Student: How does a binder hold a surface where acidic side chains, which are costly to strip of water, lie close to greasy ones on a helix? That is the problem posed by this site on a Roadblock/LAMTOR2 domain-containing protein from Cyanobacteriota.

The target sequence is: MAINTQKLGNVLQNFVSITSNVQGAAMVTTDGLPLASCLPGSMDEERVSAMSAAMLSLGERIGRELGRGEMDRVYIHGQEGFSILTSCGADAVFLVLADKEAKQGVLMLEIKRALTELMLILS

The starting binder, a nanobody numbered sequentially along its chain, is: EVQLVESGGGLVQPGRSLTLSCAASGSTVSSNTMGWYRQAPGKQRELVAAINRFVDGYADSVKGRFTISRDNAKNSIYLQMNSLRPEDTALYYCARIDLIASGATYWGQGTQVTVSS

Predicted starting complex, target first:
Amino acid sequence: MAINTQKLGNVLQNFVSITSNVQGAAMVTTDGLPLASCLPGSMDEERVSAMSAAMLSLGERIGRELGRGEMDRVYIHGQEGFSILTSCGADAVFLVLADKEAKQGVLMLEIKRALTELMLILS
Amino acid sequence: EVQLVESGGGLVQPGRSLTLSCAASGSTVSSNTMGWYRQAPGKQRELVAAINRFVDGYADSVKGRFTISRDNAKNSIYLQMNSLRPEDTALYYCARIDLIASGATYWGQGTQVTVSS
């Protein structure tokens, strides 16, 4: 299969560019393969993708073992900002990096808007 | 084996409504991206609407008129089609969408919707 990575990349680049307090984004398979990314230049795409897939796998394990159901998202609140992973069906995860000034409600709305666009492109 | 069975198509007058149903087996609708596609005579198949646990989305040509939904207990998805127009005439397919495999990887047989006077 050949995914139109240019279209995905354009969506991610636009999302990061126009969305306040977003510093990067990536679309990653559950196996840790980057489908597209727009990350700060200091970040290694392959390493970020592998970490995202590992976190998804652990989150799914926790949900199953603790009776919380299938994972929707992981929200990591750090001292310098937020990392948010949102499940995209059975086969991908959407990573968003936001600075510490991000407002959670607005960020979630913007993430949903981007996910809708990504889903439609990949459909 | 994944099976998708569509129903609810028919002949309707412009401006009327129809509801399409898709019953799934061998796969859970709640865990996957599911969608409705349509193919009009002489045209390529096009996405109409898609849904997963987090979002739903629509092609521009149907936005505001069509609504996709799911019923996890019945393992089914639906397409509510309001304000139907002759250009909505097509064979409508239920599909499971695989984001890595470039779109739909499992299809139903389709249900015909015809909008005409």

Tutor: We can examine that by comparing each variant with the parent sequence, meaning the best design so far. All the structures and binding effects here are computed predictions, not measurements.

Student: What is the expected binding outcome of R53M, in the binder's CDR2?

Tutor: Probably much diminished binding. Arg53 forms salt bridges with the target's Glu70 and Asp72 and a hydrogen bond to its Met71 backbone. Methionine is long but uncharged and cannot replace these bonds, which may be why the variant has no reliable placement on the target.

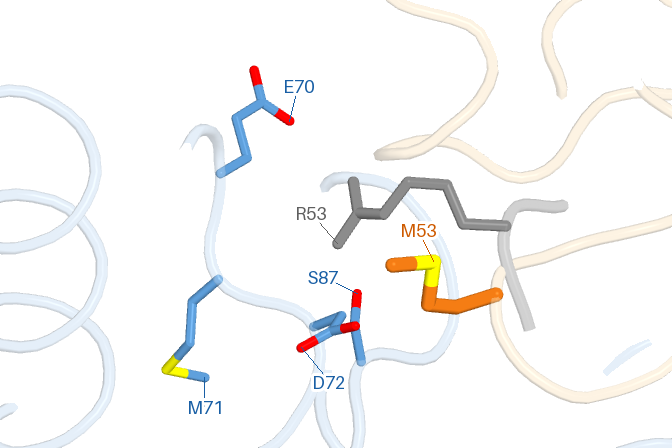
R53M is shown with the old side chain in gray, the new one in orange, and target residues Glu70, Met71, Asp72 and Ser87 in blue. In every panel, a dashed line is a polar contact in that particular model; the text follows the consensus of the predictions, so the two can differ.

Student: Is it true that R53S, with D98G in CDR3, would leave binding unaffected?

Tutor: No, predicted binding would drop. Ser53 gives up arginine's bonds and only grazes the target's Ser87. Gly98 removes a like charge near the target's Asp91, but CDR3 loses backbone hydrogen bonds to that residue and to target Leu122. The missing salt bridges are a likely cause, though the two mutations cannot be separated.

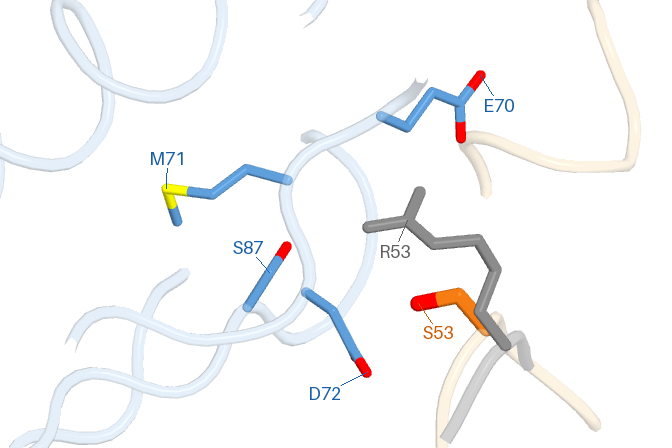
R53S is shown with target residues Glu70, Met71, Asp72 and Ser87.

Student: Does G57Y, in CDR2, weaken or strengthen the binder's grip?

Tutor: It is predicted to weaken it greatly. Gly57 lies just within reach of Thr116, Met119 and Leu120 on the target helix. With tyrosine, no convincing complex emerges, suggesting there is no room for a ring.

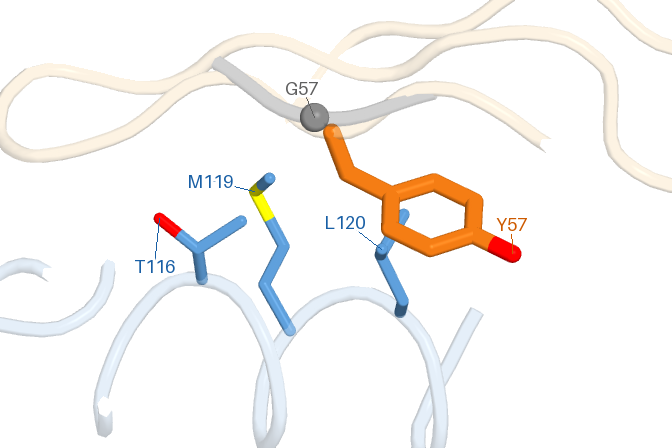
G57Y is laid onto the parent's pose beside target residues Thr116, Met119 and Leu120.

Student: Is N32Y, in CDR1, an upgrade over the parent sequence?

Tutor: No, it is a predicted sideways move. Asn32 skims the target's Ala90, while tyrosine rests against it. That extra contact apparently adds little, and Asn32 stays.

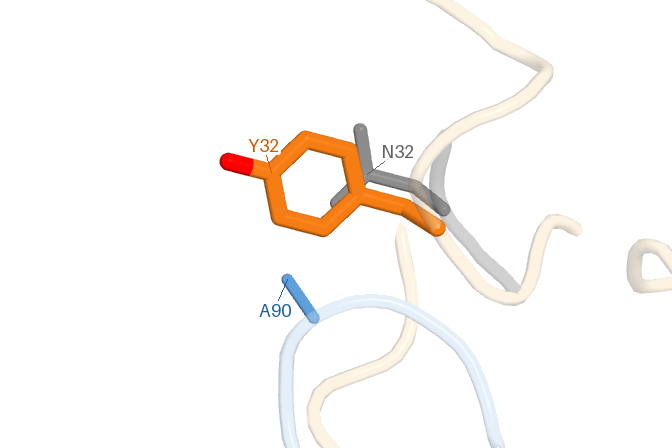
N32Y is shown beside the target's Ala90.

Student: Following G57M, how does the binder compare with the parent sequence?

Tutor: It is expected to bind far worse. Glycine's light contact with the target helix again gives way to an uncertain binding arrangement. Since a flexible chain fares like a rigid ring, the position probably needs either glycine's small size or its unusual backbone freedom.

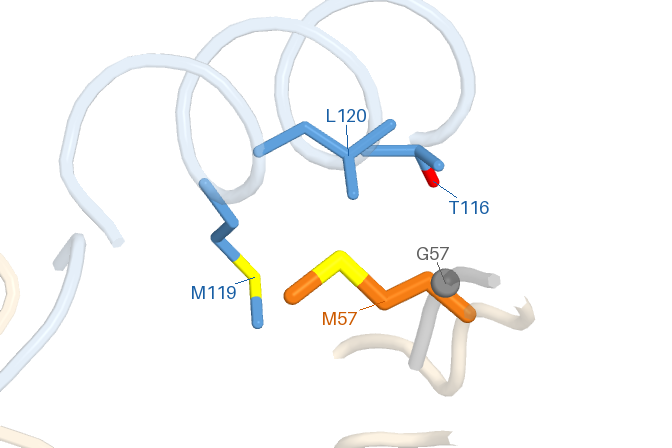
G57M is shown with target residues Thr116, Met119 and Leu120.

Student: Do F54V in CDR2 and L99I in CDR3 make this a better binder?

Tutor: Yes, in the predictions they do, and both enter the parent sequence. Val54 keeps phenylalanine's contact with target Thr86 and adds the helix's Lys112 and Leu115. Ile99, like leucine, meets target Cys88, Asp91 and Leu122. The binder's Ser30 and Ser31 gain hydrogen bonds and its Asn52 reaches target Met119, while its Ile100 loses a backbone hydrogen bond. Compact valine may seat CDR2 better, but neither mutation can take the credit alone.

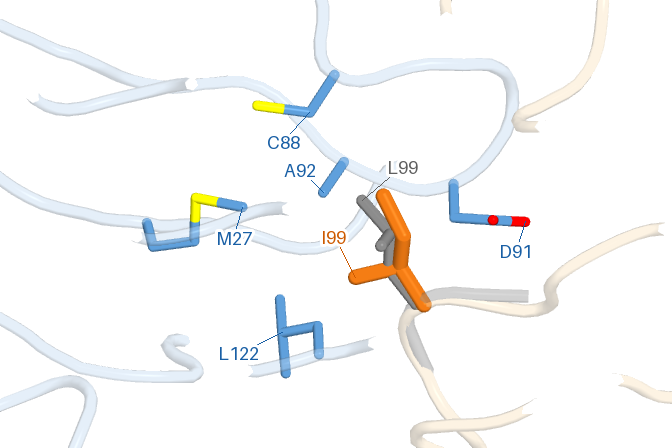
L99I is shown with target residues Met27, Cys88, Asp91, Ala92 and Leu122.

Student: What should we expect from N52D with Y58T, both in CDR2?

Tutor: Probably unchanged binding, so neither is kept. Asp52 retains the contact with target Met119 and adds a hydrogen bond to the target's Gly89 backbone. Thr58, like tyrosine, hardly reaches target Leu120. The two new CDR1 hydrogen bonds disappear, as does Arg53's salt bridge to target Asp72, so gains and losses may cancel.

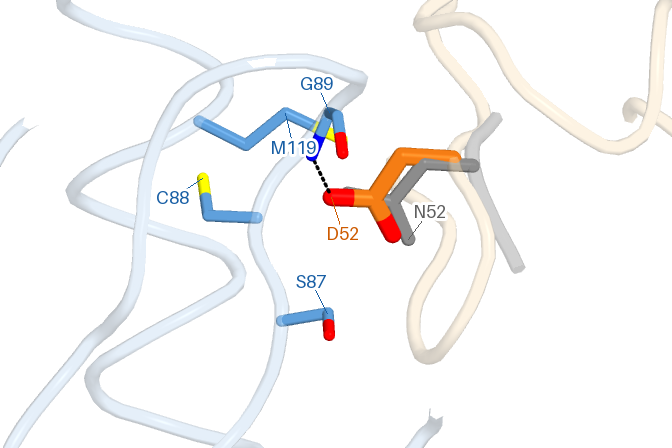
N52D is shown with target residues Ser87, Cys88, Gly89 and Met119.

Student: Would S30H, in CDR1, leave binding unaffected?

Tutor: Yes, predicted binding is essentially unaffected. Serine and histidine each donate a hydrogen bond to the target's Glu70, so the larger residue seems to do the same job. Ser30 remains.

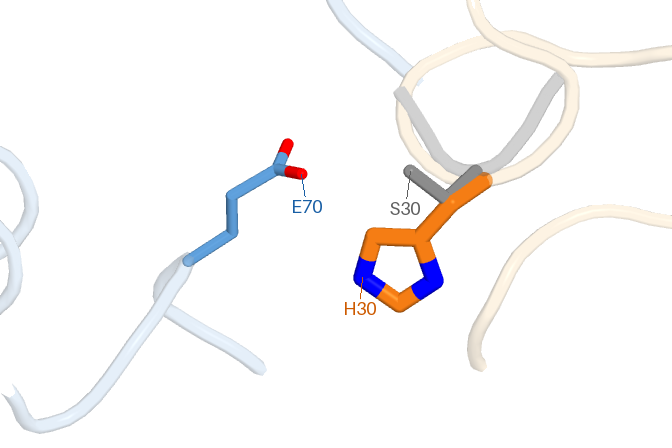
S30H is shown beside the target's Glu70.

Student: Do R53I and I99A together loosen or tighten the grip?

Tutor: They loosen the modelled grip severely, leaving no dependable pose. In this parent, Arg53 pairs with the target's Glu60, Glu70 and Asp72, and Ile99 lies against the target's Cys88, Asp91 and Leu122. Isoleucine removes the charge at one position and alanine most of the hydrophobic bulk at the other. Either loss could contribute.

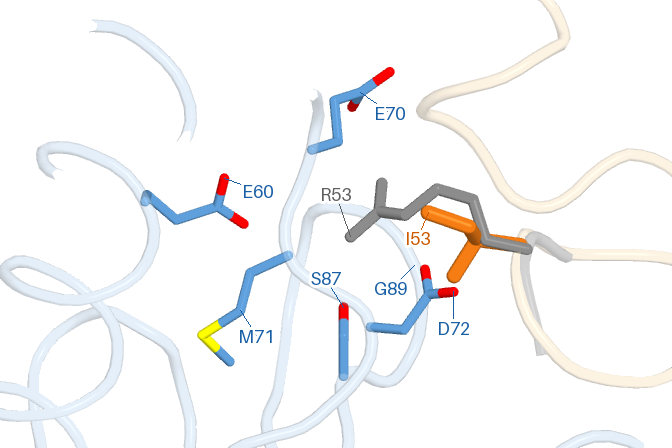
R53I is laid onto the parent's pose near target residues including Glu60, Glu70 and Asp72.

Student: Is N52L with D56L, both in CDR2, an upgrade?

Tutor: No, it is a large predicted downgrade. Asn52 sits against the target's Met119, and Asp56 brushes that residue and target Thr116. With two leucines, the binder cannot be placed with confidence. Asparagine and aspartate often stabilize turns, so the loop's shape may suffer even though leucine would seem to suit a methionine neighbor.

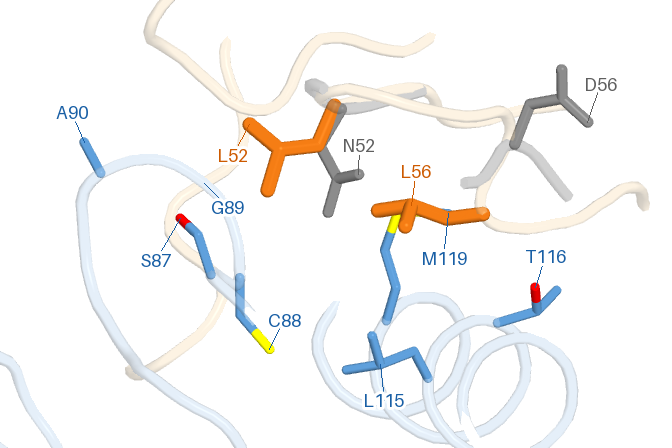
N52L and D56L are laid onto the parent's pose near target residues including Gly89, Thr116 and Met119.

Student: After Y58E, how does the binder compare with the parent sequence?

Tutor: It is predicted to bind better, and Glu58 is carried forward. Both side chains make only glancing contact with target Leu120. The binder's Val55 picks up target Thr116, while its Ser30, Ser31 and Arg53 each lose a hydrogen bond. These contacts do not explain the gain.

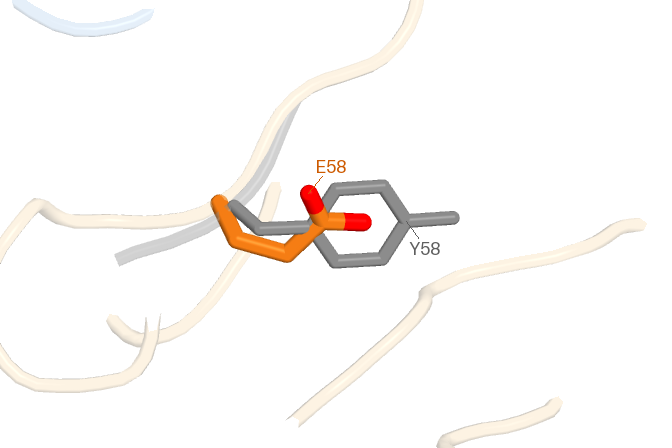
Y58E is shown with no target residue close enough to be drawn.

Student: Does I100M, in CDR3, make this a better binder?

Tutor: No, its computed binding is about the same. Ile100 contacts the target's Thr29 and Asp91, whereas methionine keeps only Thr29. The position seems to tolerate another hydrophobic shape, but the mutation is not retained.

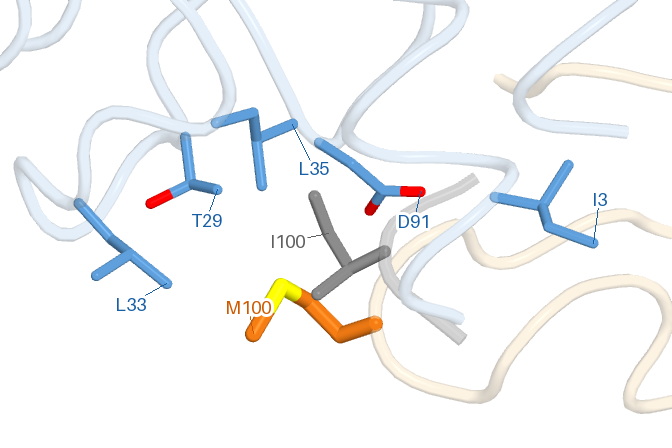
I100M is shown with target residues Ile3, Thr29, Leu33, Leu35 and Asp91.

Student: What is the expected outcome of R53L?

Tutor: Probably far weaker binding. Leucine still lies against the target's Glu70 and Asp72, but the salt bridges and the hydrogen bond to its Met71 backbone are gone. Filling the space appears insufficient: covering carboxylates without offering polar partners takes away their water and gives little back.

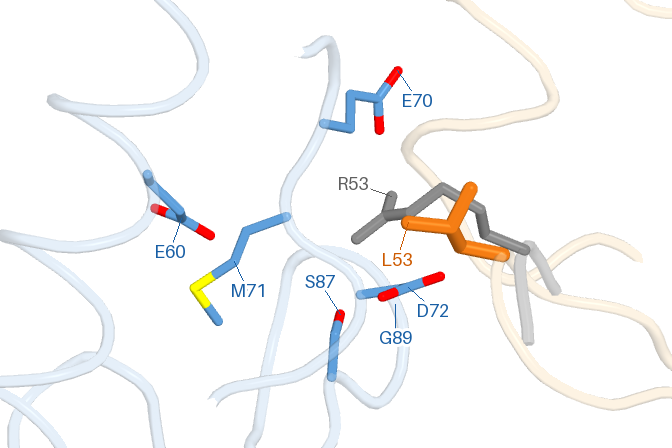
R53L is shown with target residues including Glu70, Met71 and Asp72.

Student: Is it true that E58R would make no difference to binding?

Tutor: No, predicted binding would fall sharply. Glu58 only skirts the target's Leu120, yet arginine leaves no trustworthy pose. The position may prefer negative to neutral, and neutral to positive, but no charged partner appears among its contacts to confirm this.

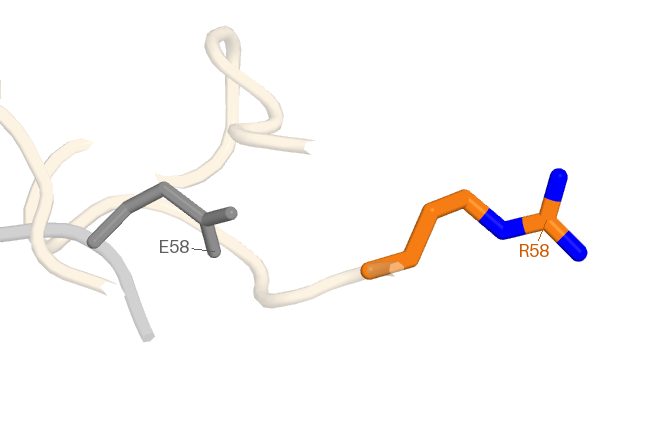
E58R is laid onto the parent's pose, with no target residue close enough to be drawn.

Student: Do I99L and I100V weaken or strengthen the grip?

Tutor: They strengthen the predicted grip, and both join the parent sequence. The restored Leu99 keeps isoleucine's contacts with target Cys88, Asp91 and Leu122, and Val100 still meets target Thr29 and Asp91. In CDR2, Asn52 loses contact with target Met119, and Val54 with target Asp72. CDR3 may fit more comfortably, though the contacts give no clear reason.

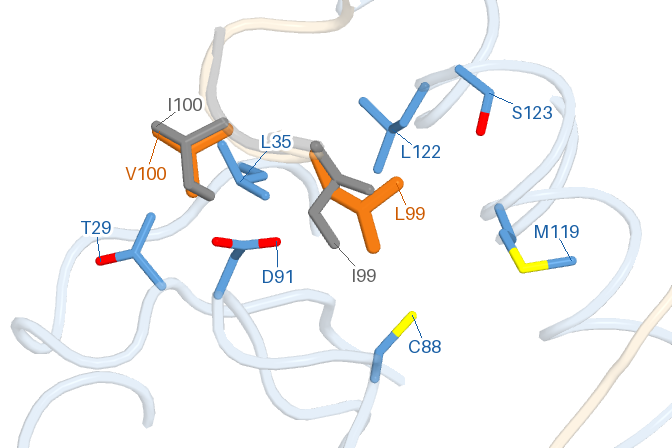
I99L and I100V are shown with target residues including Thr29, Cys88, Asp91 and Leu122.

Student: Is A50V with V55I, both in CDR2, an upgrade over that parent?

Tutor: No, it is a steep computed downgrade. Val50 adds target Leu120 to alanine's contact with Met119, and Ile55 touches the same helix residues as valine. However, the binder's Thr33, Asn52 and Ile97 lose their respective contacts with target Met119, Gly89 and Ser123. Extra bulk at one or both positions plausibly props the surfaces apart.

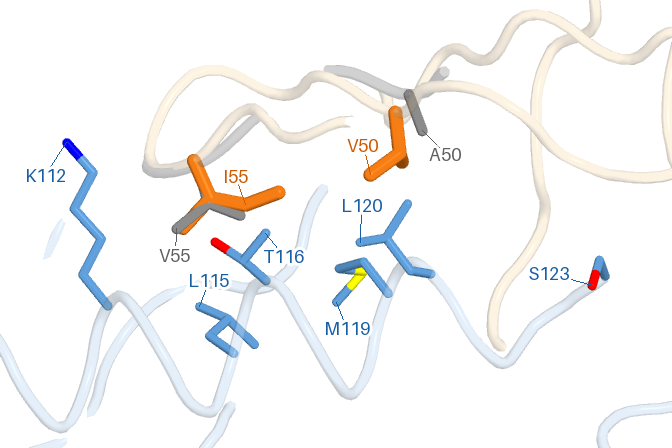
A50V and V55I are shown with target residues including Lys112, Leu115, Met119 and Leu120.

Student: Following A101K, in CDR3, how does the binder compare?

Tutor: It is expected to bind better than the parent sequence, so Lys101 is kept. Alanine scarcely reaches the target's Met1, and lysine has no persistent partner. Longer-range attraction to the acidic site is conceivable, but direct contacts do not account for the result.

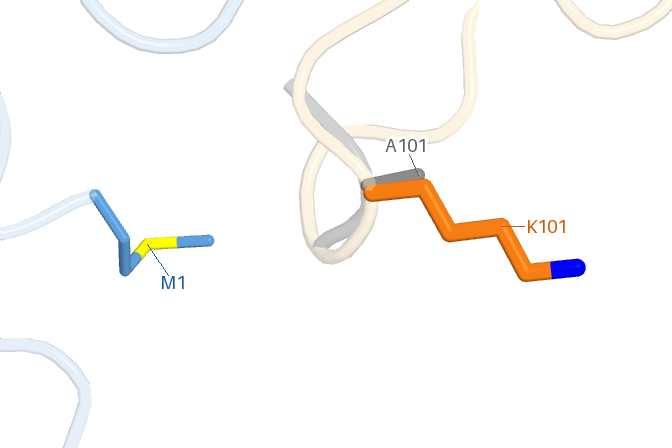
A101K is shown with the target's Met1.

Student: Do D98N and S102G, both in CDR3, make it a better binder?

Tutor: No, it is much the same in the predictions, and neither is adopted. Asn98 removes the like charge near target Asp91, but the binder's Leu99 stops packing against that residue. Gly102 trades serine's faint contacts with target Met1 and Asn4 for one with Ser123, staying near Leu122. Any relief of repulsion seems small or offset.

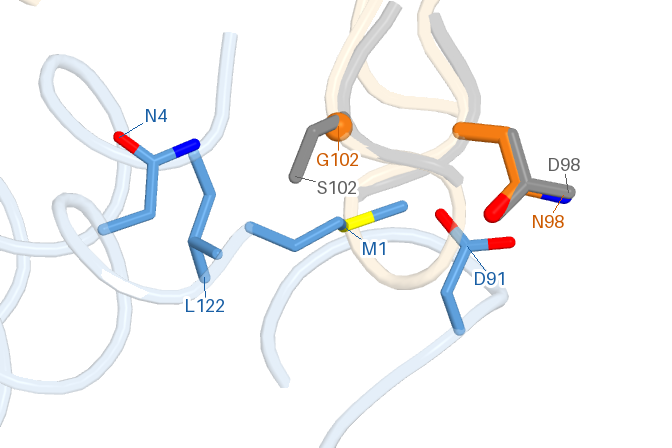
D98N and S102G are shown with target residues Met1, Asn4, Asp91 and Leu122.

Student: Which design comes out best overall?

Tutor: The one carrying F54V, Y58E, I100V and A101K. It is predicted to bind far better than the start, with a confidently modelled interface.

Its sequence is: EVQLVESGGGLVQPGRSLTLSCAASGSTVSSNTMGWYRQAPGKQRELVAAINRVVDGEADSVKGRFTISRDNAKNSIYLQMNSLRPEDTALYYCARIDLVKSGATYWGQGTQVTVSS

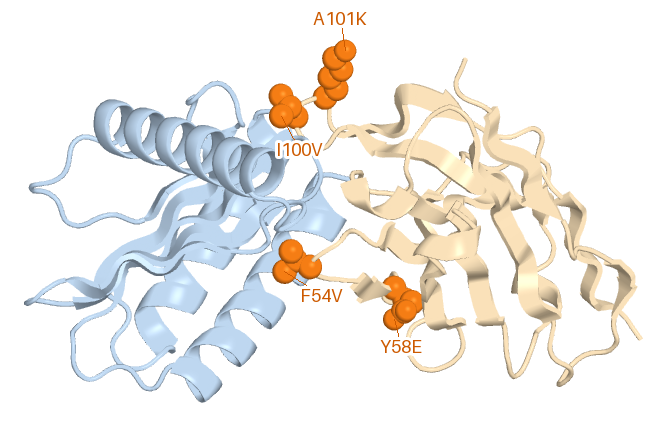
The whole final complex is shown with the target in pale blue, the binder in pale orange, and side chains that differ from the start as orange spheres.

Student: So what does this target want from a binder?

Tutor: The predictions favor arginine at binder position 53, pairing with the target's Glu70 and Asp72 and bonding to its Met71 backbone. Around the target helix they favor compact side chains: the binder's Thr33, Ala50 and Val55 gather on target Met119, with Gly57 close by and Val54 on target Thr86. In CDR3 they favor aliphatic residues, with Leu99 against target Cys88 and Leu122, its backbone bonded to Asp91, and Val100 against target Thr29. The evidence for positions 50, 54, 55 and 99, and for Val100, comes from paired mutations. The binder's Glu58 and Lys101 are also preferred, for reasons the contacts leave open.

The predictions argue against an uncharged residue at binder position 53, a large one at 57 and arginine at 58. They also disfavor enlarging 50 and 55 together, or putting leucine at both 52 and 56. Overall, they favor meeting the target's acidic patch with a positive, hydrogen-bonding side chain and its helix with small, close-fitting ones.